# Substitutions in a minibinder against an Aquamicrobium thioredoxin-like protein

The target is a thioredoxin-like protein from Aquamicrobium.

Target sequence: MQKVNRRTLLLGLPLIAGTGIFATPSRASTYLVESVPQYRAALADLARSKAKALVDVGAQWCAFCKVIDDKILPDRRVAGLMQNFGLIRIDVTATTDDNRALLRHLKVDGPPTVFIVDAASGHEHEGTRSVGSFPTESLIARLEPFAT

Starting binder sequence: GDDDDDERWEELERKFQKFIKEMMRIYDDGDEERVEERFRREFERLREEGFSDEDLEAFREQFKKMLEFWRELRRD

Here is the predicted structure of the unmutated complex.
């Protein structure tokens, strides 16, 4: 057997069967979205309690996406600011017709892509989009204007 | 130690993201051959910097996945 890279299998516990809609209050409302209808439903649901949502497009083959998940989003300052936000995660590890349509809808060229939208209207706030790597301070600066 | 390997791997992934951002522009201009040539040069540079063969292979696989992703996204 290949004695290769447990690294590609780490964290890769695909809880596919447990499609749980996680309404955990510890990280703000988090939605795993795979299609345009799911995206719109997530925004409609978030709009009941949040003014804004952070949209996070990632893939398991995208190593910086792991940095976002493991270091940037858990940063104490970021997590505090995120209490005012919903979190919409879009996983494009495998490309499907549904998520390809979603990425076209959002004009996303690839992971990682992060931006802020108004939950009620779905409109993206100008200047909040990043493509590629960024330091934690960049996300803090993007979140702070909306944290009230 | 293993912690040093994690920091080295994170460094490599930041280099990957910077590299891929630059390559996306060349790919959008239609010059996939140049993207692949630039990747070969970057791969050699990273090897000379002492990144492990295992990490470099992961870098290459990530590049392949990104190219496949770019093709799929533009398939109309």
């Amino acid at each position: 057997m290949q004695k290769v890279n447990r690294r590609t299998l780490l964290l890769g516990l695909p809880l596919i069967a447990g499609t749980g809609i996680f309404a955990t209050p510890s990280r703000a409302s988090t939605y795993l979205v795979e299609s345009v209808p799911q995206y719109r439903a997530a925004l409609a649901d978030l709009a009941r309690s949040k003014a804004k949502a952070l949209v996070d497009v990632g893939a398991q083959w995208c190593a910086f996406c792991k940095v976002i998940d493991d270091k940037i989003l858990p940063d104490r300052r970021v997590a505090g600011l995120m209490q005012n936000f919903g979190l919409i995660r879009i996983d494009v590890t495998a490309t499907t017709d549904d998520n390809r349509a979603l990425l076209r809808h959002l004009k996303v060229d690839g992971p990682p892509t992060v931006f802020i939208v108004d939950a009620a209207s779905g409109h993206e706030h100008e200047g909040t989009r990043s493509v590629g790597s960024f330091p934690t301070e960049s996300l803090i600066a993007r979140l702070e204007p909306f944290a009230t | 130690g293993d912690d040093d390997d994690d920091e080295r791997w994170e460094e490599l992934e930041r280099k990957f993201q910077k590299f891929i951002k630059e390559m996306m522009r060349i790919y959008d201009d239609g010059d996939e051959e140049r993207v692949e040539e630039r990747f070969r040069r970057e791969f050699e540079r990273l090897r000379e910097e002492g990144f492990s063969d295992e990490d470099l292979e992961a870098f290459r696989e990530q590049f392949k996945k990104m190219l496949e992703f770019w093709r799929e996204l533009r398939r109309d």

All structures and binding effects described here are predicted by computation rather than measured in a laboratory.

## Helices 1 and 3 of the binder

What does M66->Q do to the interaction with the target? It loosens the predicted interaction relative to the parent sequence, meaning the best design so far. In helix 3, M66 rests against target W61, whereas glutamine only grazes target W61 and P111. A polar amide probably suits these nonpolar rings less well.

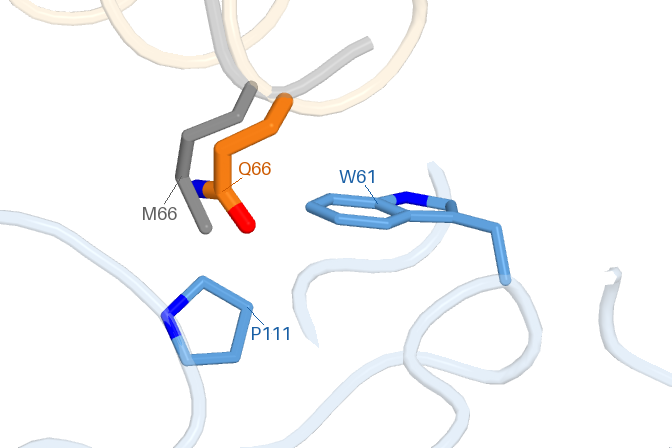
M66->Q beside target W61 and P111, with the old side chain gray, the new one orange and target residues blue. Only one of the repeated predictions is pictured each time, with dashes for its possible hydrogen bonds; a bond that most other predictions lack is treated as absent in the text.

Which direction does the affinity move with Q17->L? Downward, by prediction. In helix 1, Q17 skims target F64, P112, G132 and S133, while leucine settles against the last two. Closer contact may not pay when the side chain cannot hydrogen bond to this loop.

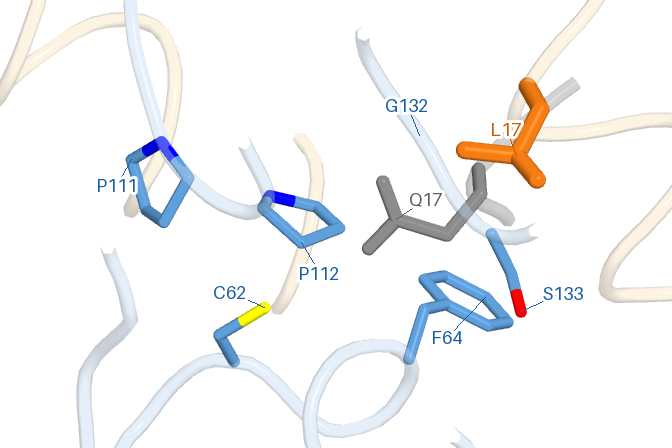
Q17->L near target F64, G132 and S133.

Are E10->K and D55->L harmful or helpful to the complex? Harmful, as modelled. E10 in helix 1 forms a salt bridge with target K71, and D55 in helix 3 forms one with target R7. Neither replacement keeps a lasting contact, and either lost charge pair could be responsible.

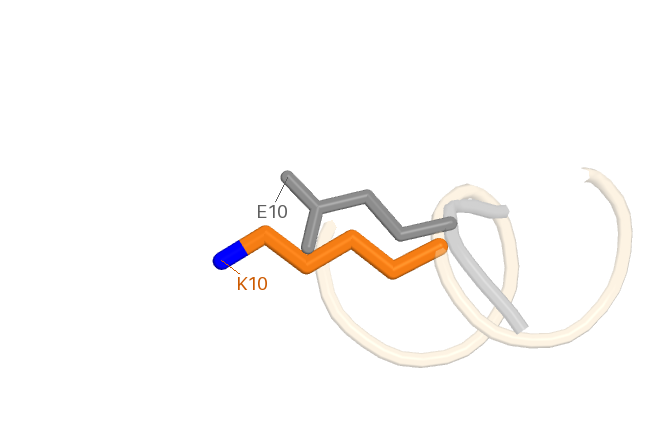
E10->K, with the old binder laid onto the new pose.

What does K21->D do to the interaction? It is predicted to loosen it. Neither side chain at this helix 1 position touches the target consistently, so the contacts do not explain the cost of reversing the charge.

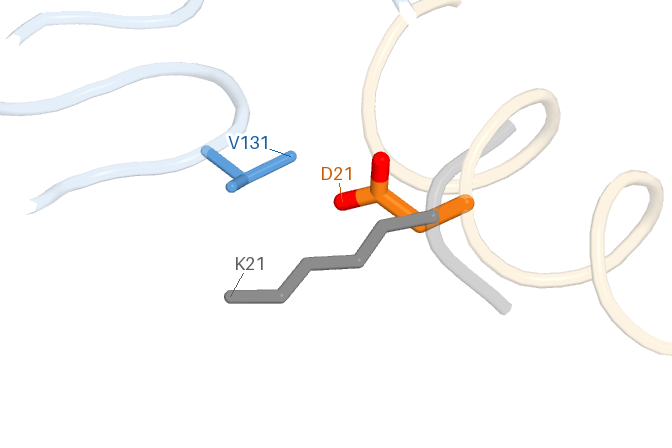
K21->D near target V131.

Which way does the affinity move with W9->G and K65->V? Sharply downward, in the prediction. W9 in helix 1 lies against target A63, and K65 in helix 3 against target W61, but the new design cannot be placed reliably. Lost packing and less stable helices are plausible causes, though the two effects cannot be separated.

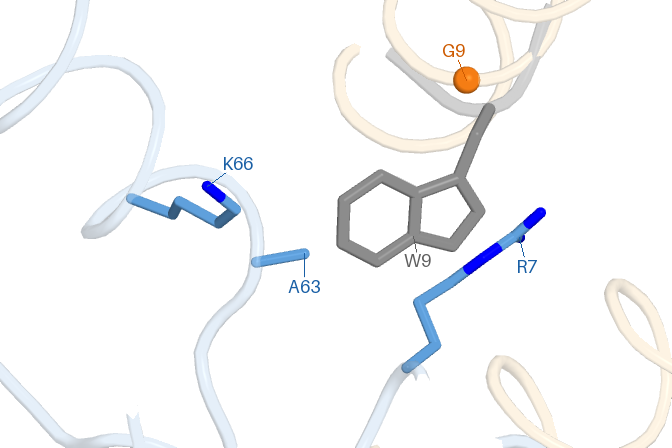
W9->G laid onto the parent's pose, near target R7, A63 and K66.

## Along helix 3 and into the binder's tail

Are E13->A and F69->V harmful or helpful? Neither; the computed effect is roughly neutral, and the pair is not kept. F69 nestles among target W61, V92, L103, D109, G110 and P111, of which valine retains only W61. Meanwhile, A13 in helix 1 presses on target F64, which E13 only brushes, and binder M66 gains target P111. These gains may offset the loss.

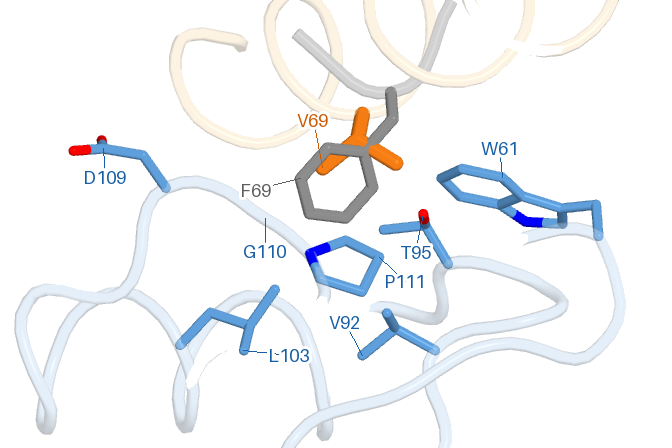
F69->V among target W61, V92, L103 and P111.

What do E54->Y and F69->P do to the interaction? They loosen the modelled interaction greatly, leaving no dependable placement. E54 in helix 3 has no stable target contact to lose. Proline removes the F69 ring and tends to break helices, making it the likelier cause, though it is not tested alone.

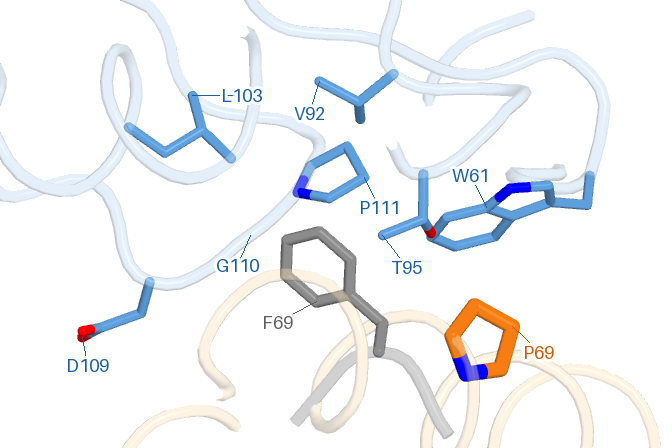
F69->P among target W61, V92, L103 and P111.

Which direction does the affinity take with E72->L and L73->F? Downward, as computed. Binder position 72 keeps its contact with target T95 and its backbone hydrogen bond to target R100. Position 73 still meets target L103 but trades target D109 for R100, while binder R74 gains a salt bridge to that aspartate. These contacts offer no clear reason for the decline.

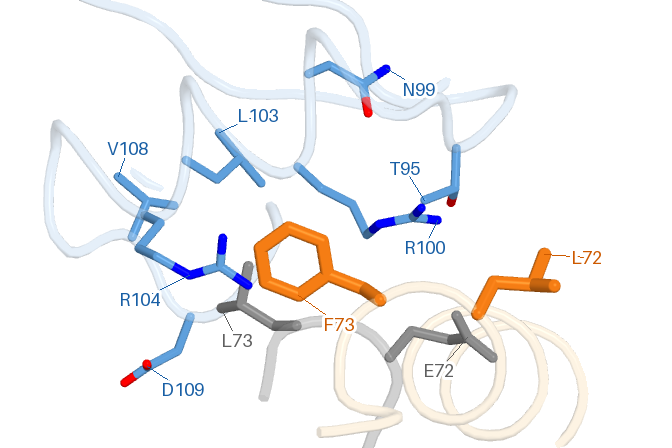
E72->L and L73->F near target T95, R100, L103 and D109.

Is D55->E harmful or helpful to the complex? Neither, by prediction, so the parent sequence stands. The longer acid loses the salt bridge to target R7, and binder W9 leaves target A63, suggesting that neither contact is indispensable.

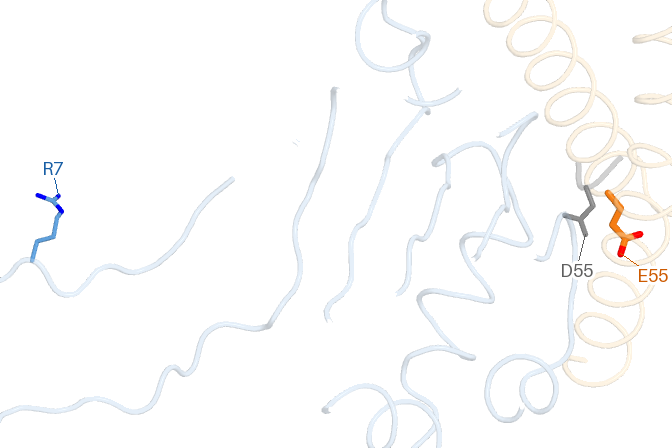
D55->E beside target R7.

What does F69->Y do to the interaction? It loosens the predicted interaction severely, and the binder's placement becomes uncertain. Tyrosine adds only a hydroxyl to the ring that sits among target W61, V92, L103 and P111. This largely nonpolar pocket may lack room or a hydrogen bond partner at the ring's tip.

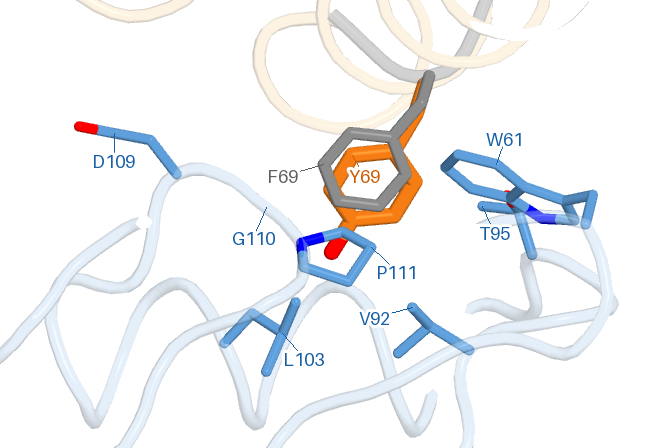
F69->Y among target W61, V92, L103 and P111.

Where does the affinity go with D76->Y? It is expected to fall. The binder's terminal aspartate has no regular partner, while tyrosine hydrogen bonds to target R104. However, binder R75 loses its backbone hydrogen bond to target R100, which may be a poor exchange.

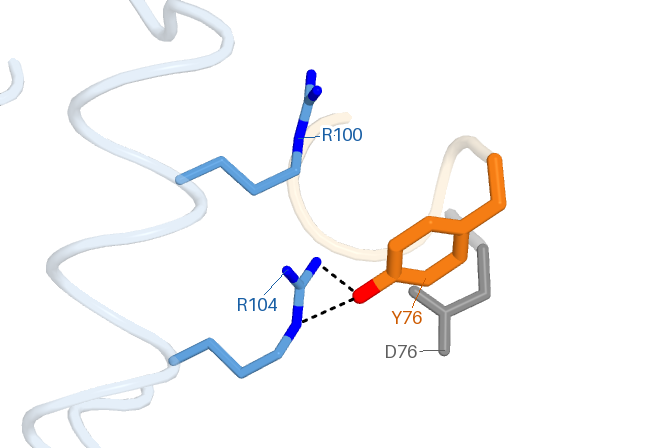
D76->Y near target R100 and R104.

Are Q62->I and F69->W harmful or helpful? Harmful, as modelled. Isoleucine touches target F64 but gives up glutamine's hydrogen bond to the backbone of target A63. Tryptophan reaches target T95, N99 and R100 and bonds to the V92 backbone, while leaving target D109, G110 and P111. Either the lost bond or the shifted ring could outweigh the gains.

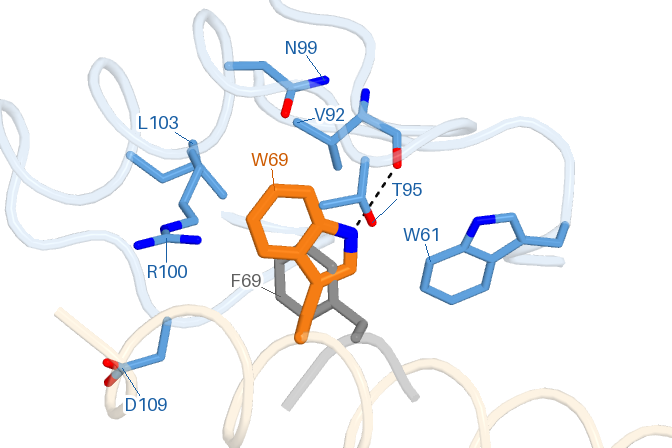
F69->W among target W61, V92, N99 and R100.

What does D55->Q do to the interaction? It loosens it, in the prediction. The salt bridge to target R7 disappears, as does the contact of binder W9 with target A63. Glutamate loses both without penalty, so the negative charge itself may matter at position 55.

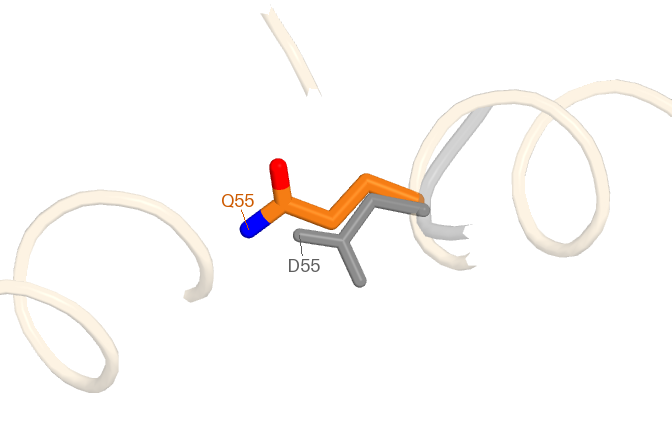
D55->Q, with the old binder laid onto the new pose.

## Around target W61, F64 and S133

Which direction does the affinity move with Q17->T and M24->L? Upward, by prediction, and this design becomes the parent sequence. Where Q17 hardly makes contact, threonine lies against target G132 and hydrogen bonds to both the backbone and side chain of target S133. L24, also in helix 1, firms up methionine's faint contact with target D109, and binder K21 now meets target V131. Threonine's hydroxyl plausibly supplies what leucine lacks at position 17, but neither substitution is tested alone.

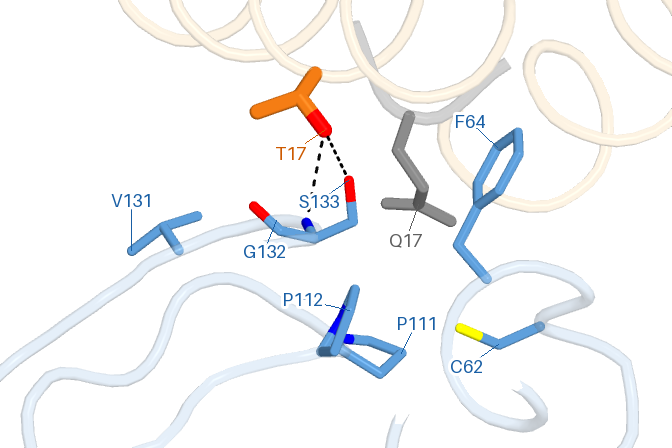
Q17->T near target V131, G132 and S133.

Are Q62->A and R75->K harmful or helpful to the complex? Very harmful, as computed. In the new parent sequence, Q62 hydrogen bonds to the backbones of target W61 and A63, whereas alanine merely brushes target F64. In the tail, lysine exchanges arginine's packing and backbone bond with target R100 for a backbone bond to target R104. Losing glutamine's bonds probably matters, though both substitutions may contribute.

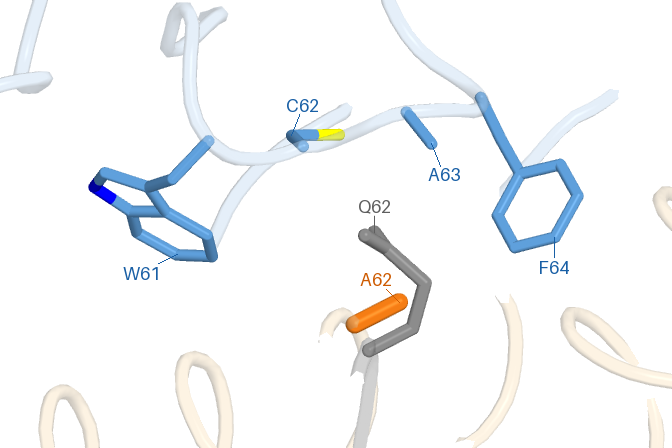
Q62->A beside target W61, C62, A63 and F64.

What does E13->M do to the interaction? It tightens the predicted interaction and joins the parent sequence. E13 lies against target F64 and S133, while methionine covers target A63 and F64 and bonds through its backbone to target S133. A flexible nonpolar chain likely suits this hydrophobic patch better than a carboxylate, even though binder F16 loses its own contact with target F64.

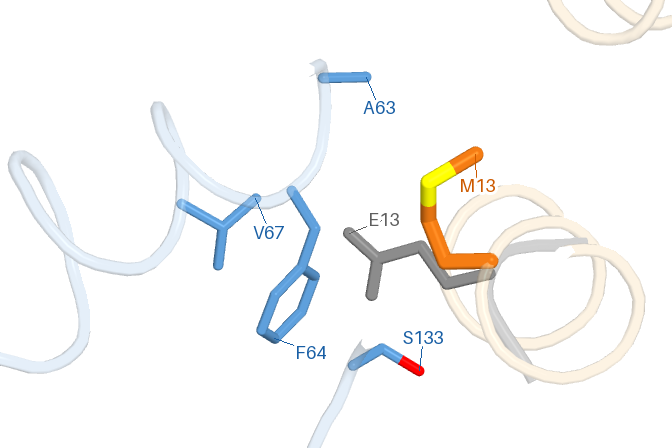
E13->M near target A63, F64, V67 and S133.

Which way does the affinity move with K64->E? Nowhere; the predicted affinity stays about level, and the substitution is not kept. Neither residue at this helix 3 position engages the target steadily, which may explain the tolerance.

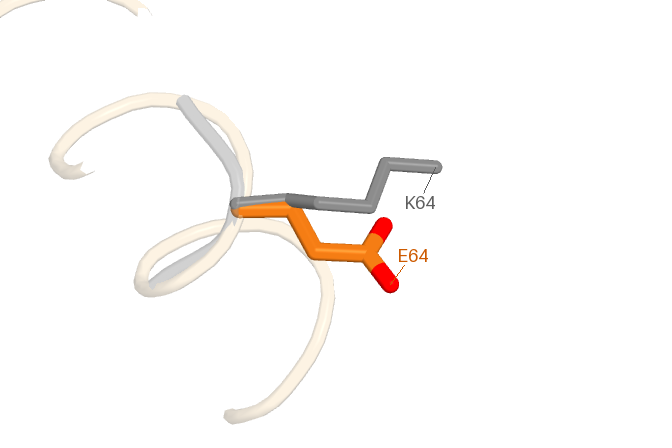
K64->E, with no target residue close enough to draw.

Are K65->R and M66->Q harmful or helpful? Harmful, as modelled. Arginine preserves lysine's contact with target W61, but glutamine reduces methionine's packing against target W61 and P111 to a light touch. Binder K21 also loses a hydrogen bond to the backbone of target V131. Since M66->Q alone also fares worse, it is the likelier cause.

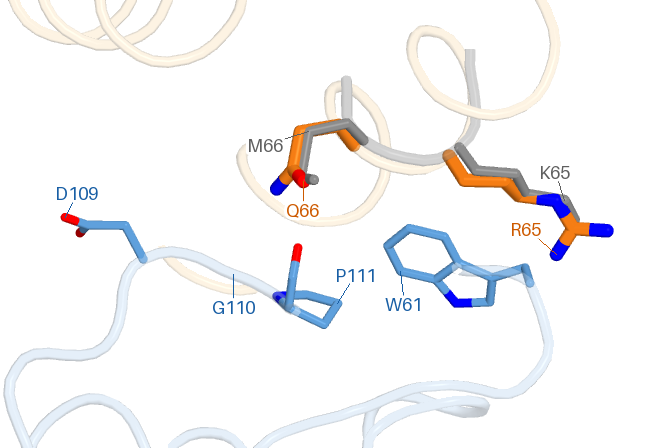
K65->R and M66->Q near target W61, D109, G110 and P111.

## The whole interface

The best design carries E13->M, Q17->T and M24->L. It is predicted to bind far better than the starting binder, with a confidently modelled interface.

Final binder sequence: GDDDDDERWEELMRKFTKFIKEMLRIYDDGDEERVEERFRREFERLREEGFSDEDLEAFREQFKKMLEFWRELRRD

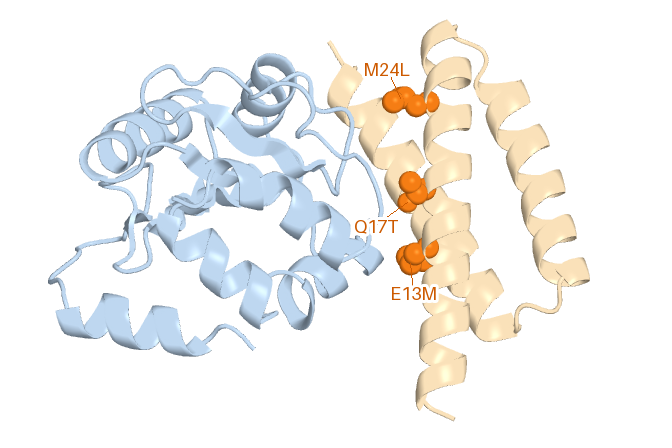
The final complex, with the target pale blue, the binder pale orange and side chains that differ from the start as orange spheres.

What does this target want from a binder? On helix 1, the predictions favor nonpolar M13 against target A63 and F64. They also favor the pairing of small, polar T17 at target G132 and S133 with L24 beside target D109.

On helix 3, they favor keeping the Q62 amide at the backbone of target W61 and A63, hydrophobic M66 against target W61 and P111, and F69 in the adjoining pocket, although valine is tolerated there alongside E13->A. Binder W70 and residues 72 to 75 extend the interface across target T95, R100, L103 and D109. Lysine is preferred to aspartate at binder position 21, and an acid is preferred at 55.

The predictions disfavor leucine at binder position 17, glutamine at 66 and tyrosine at 69 or 76. Designs that bring glycine or proline into the contacting helices also fare badly, and added contacts alone do not ensure tighter predicted binding.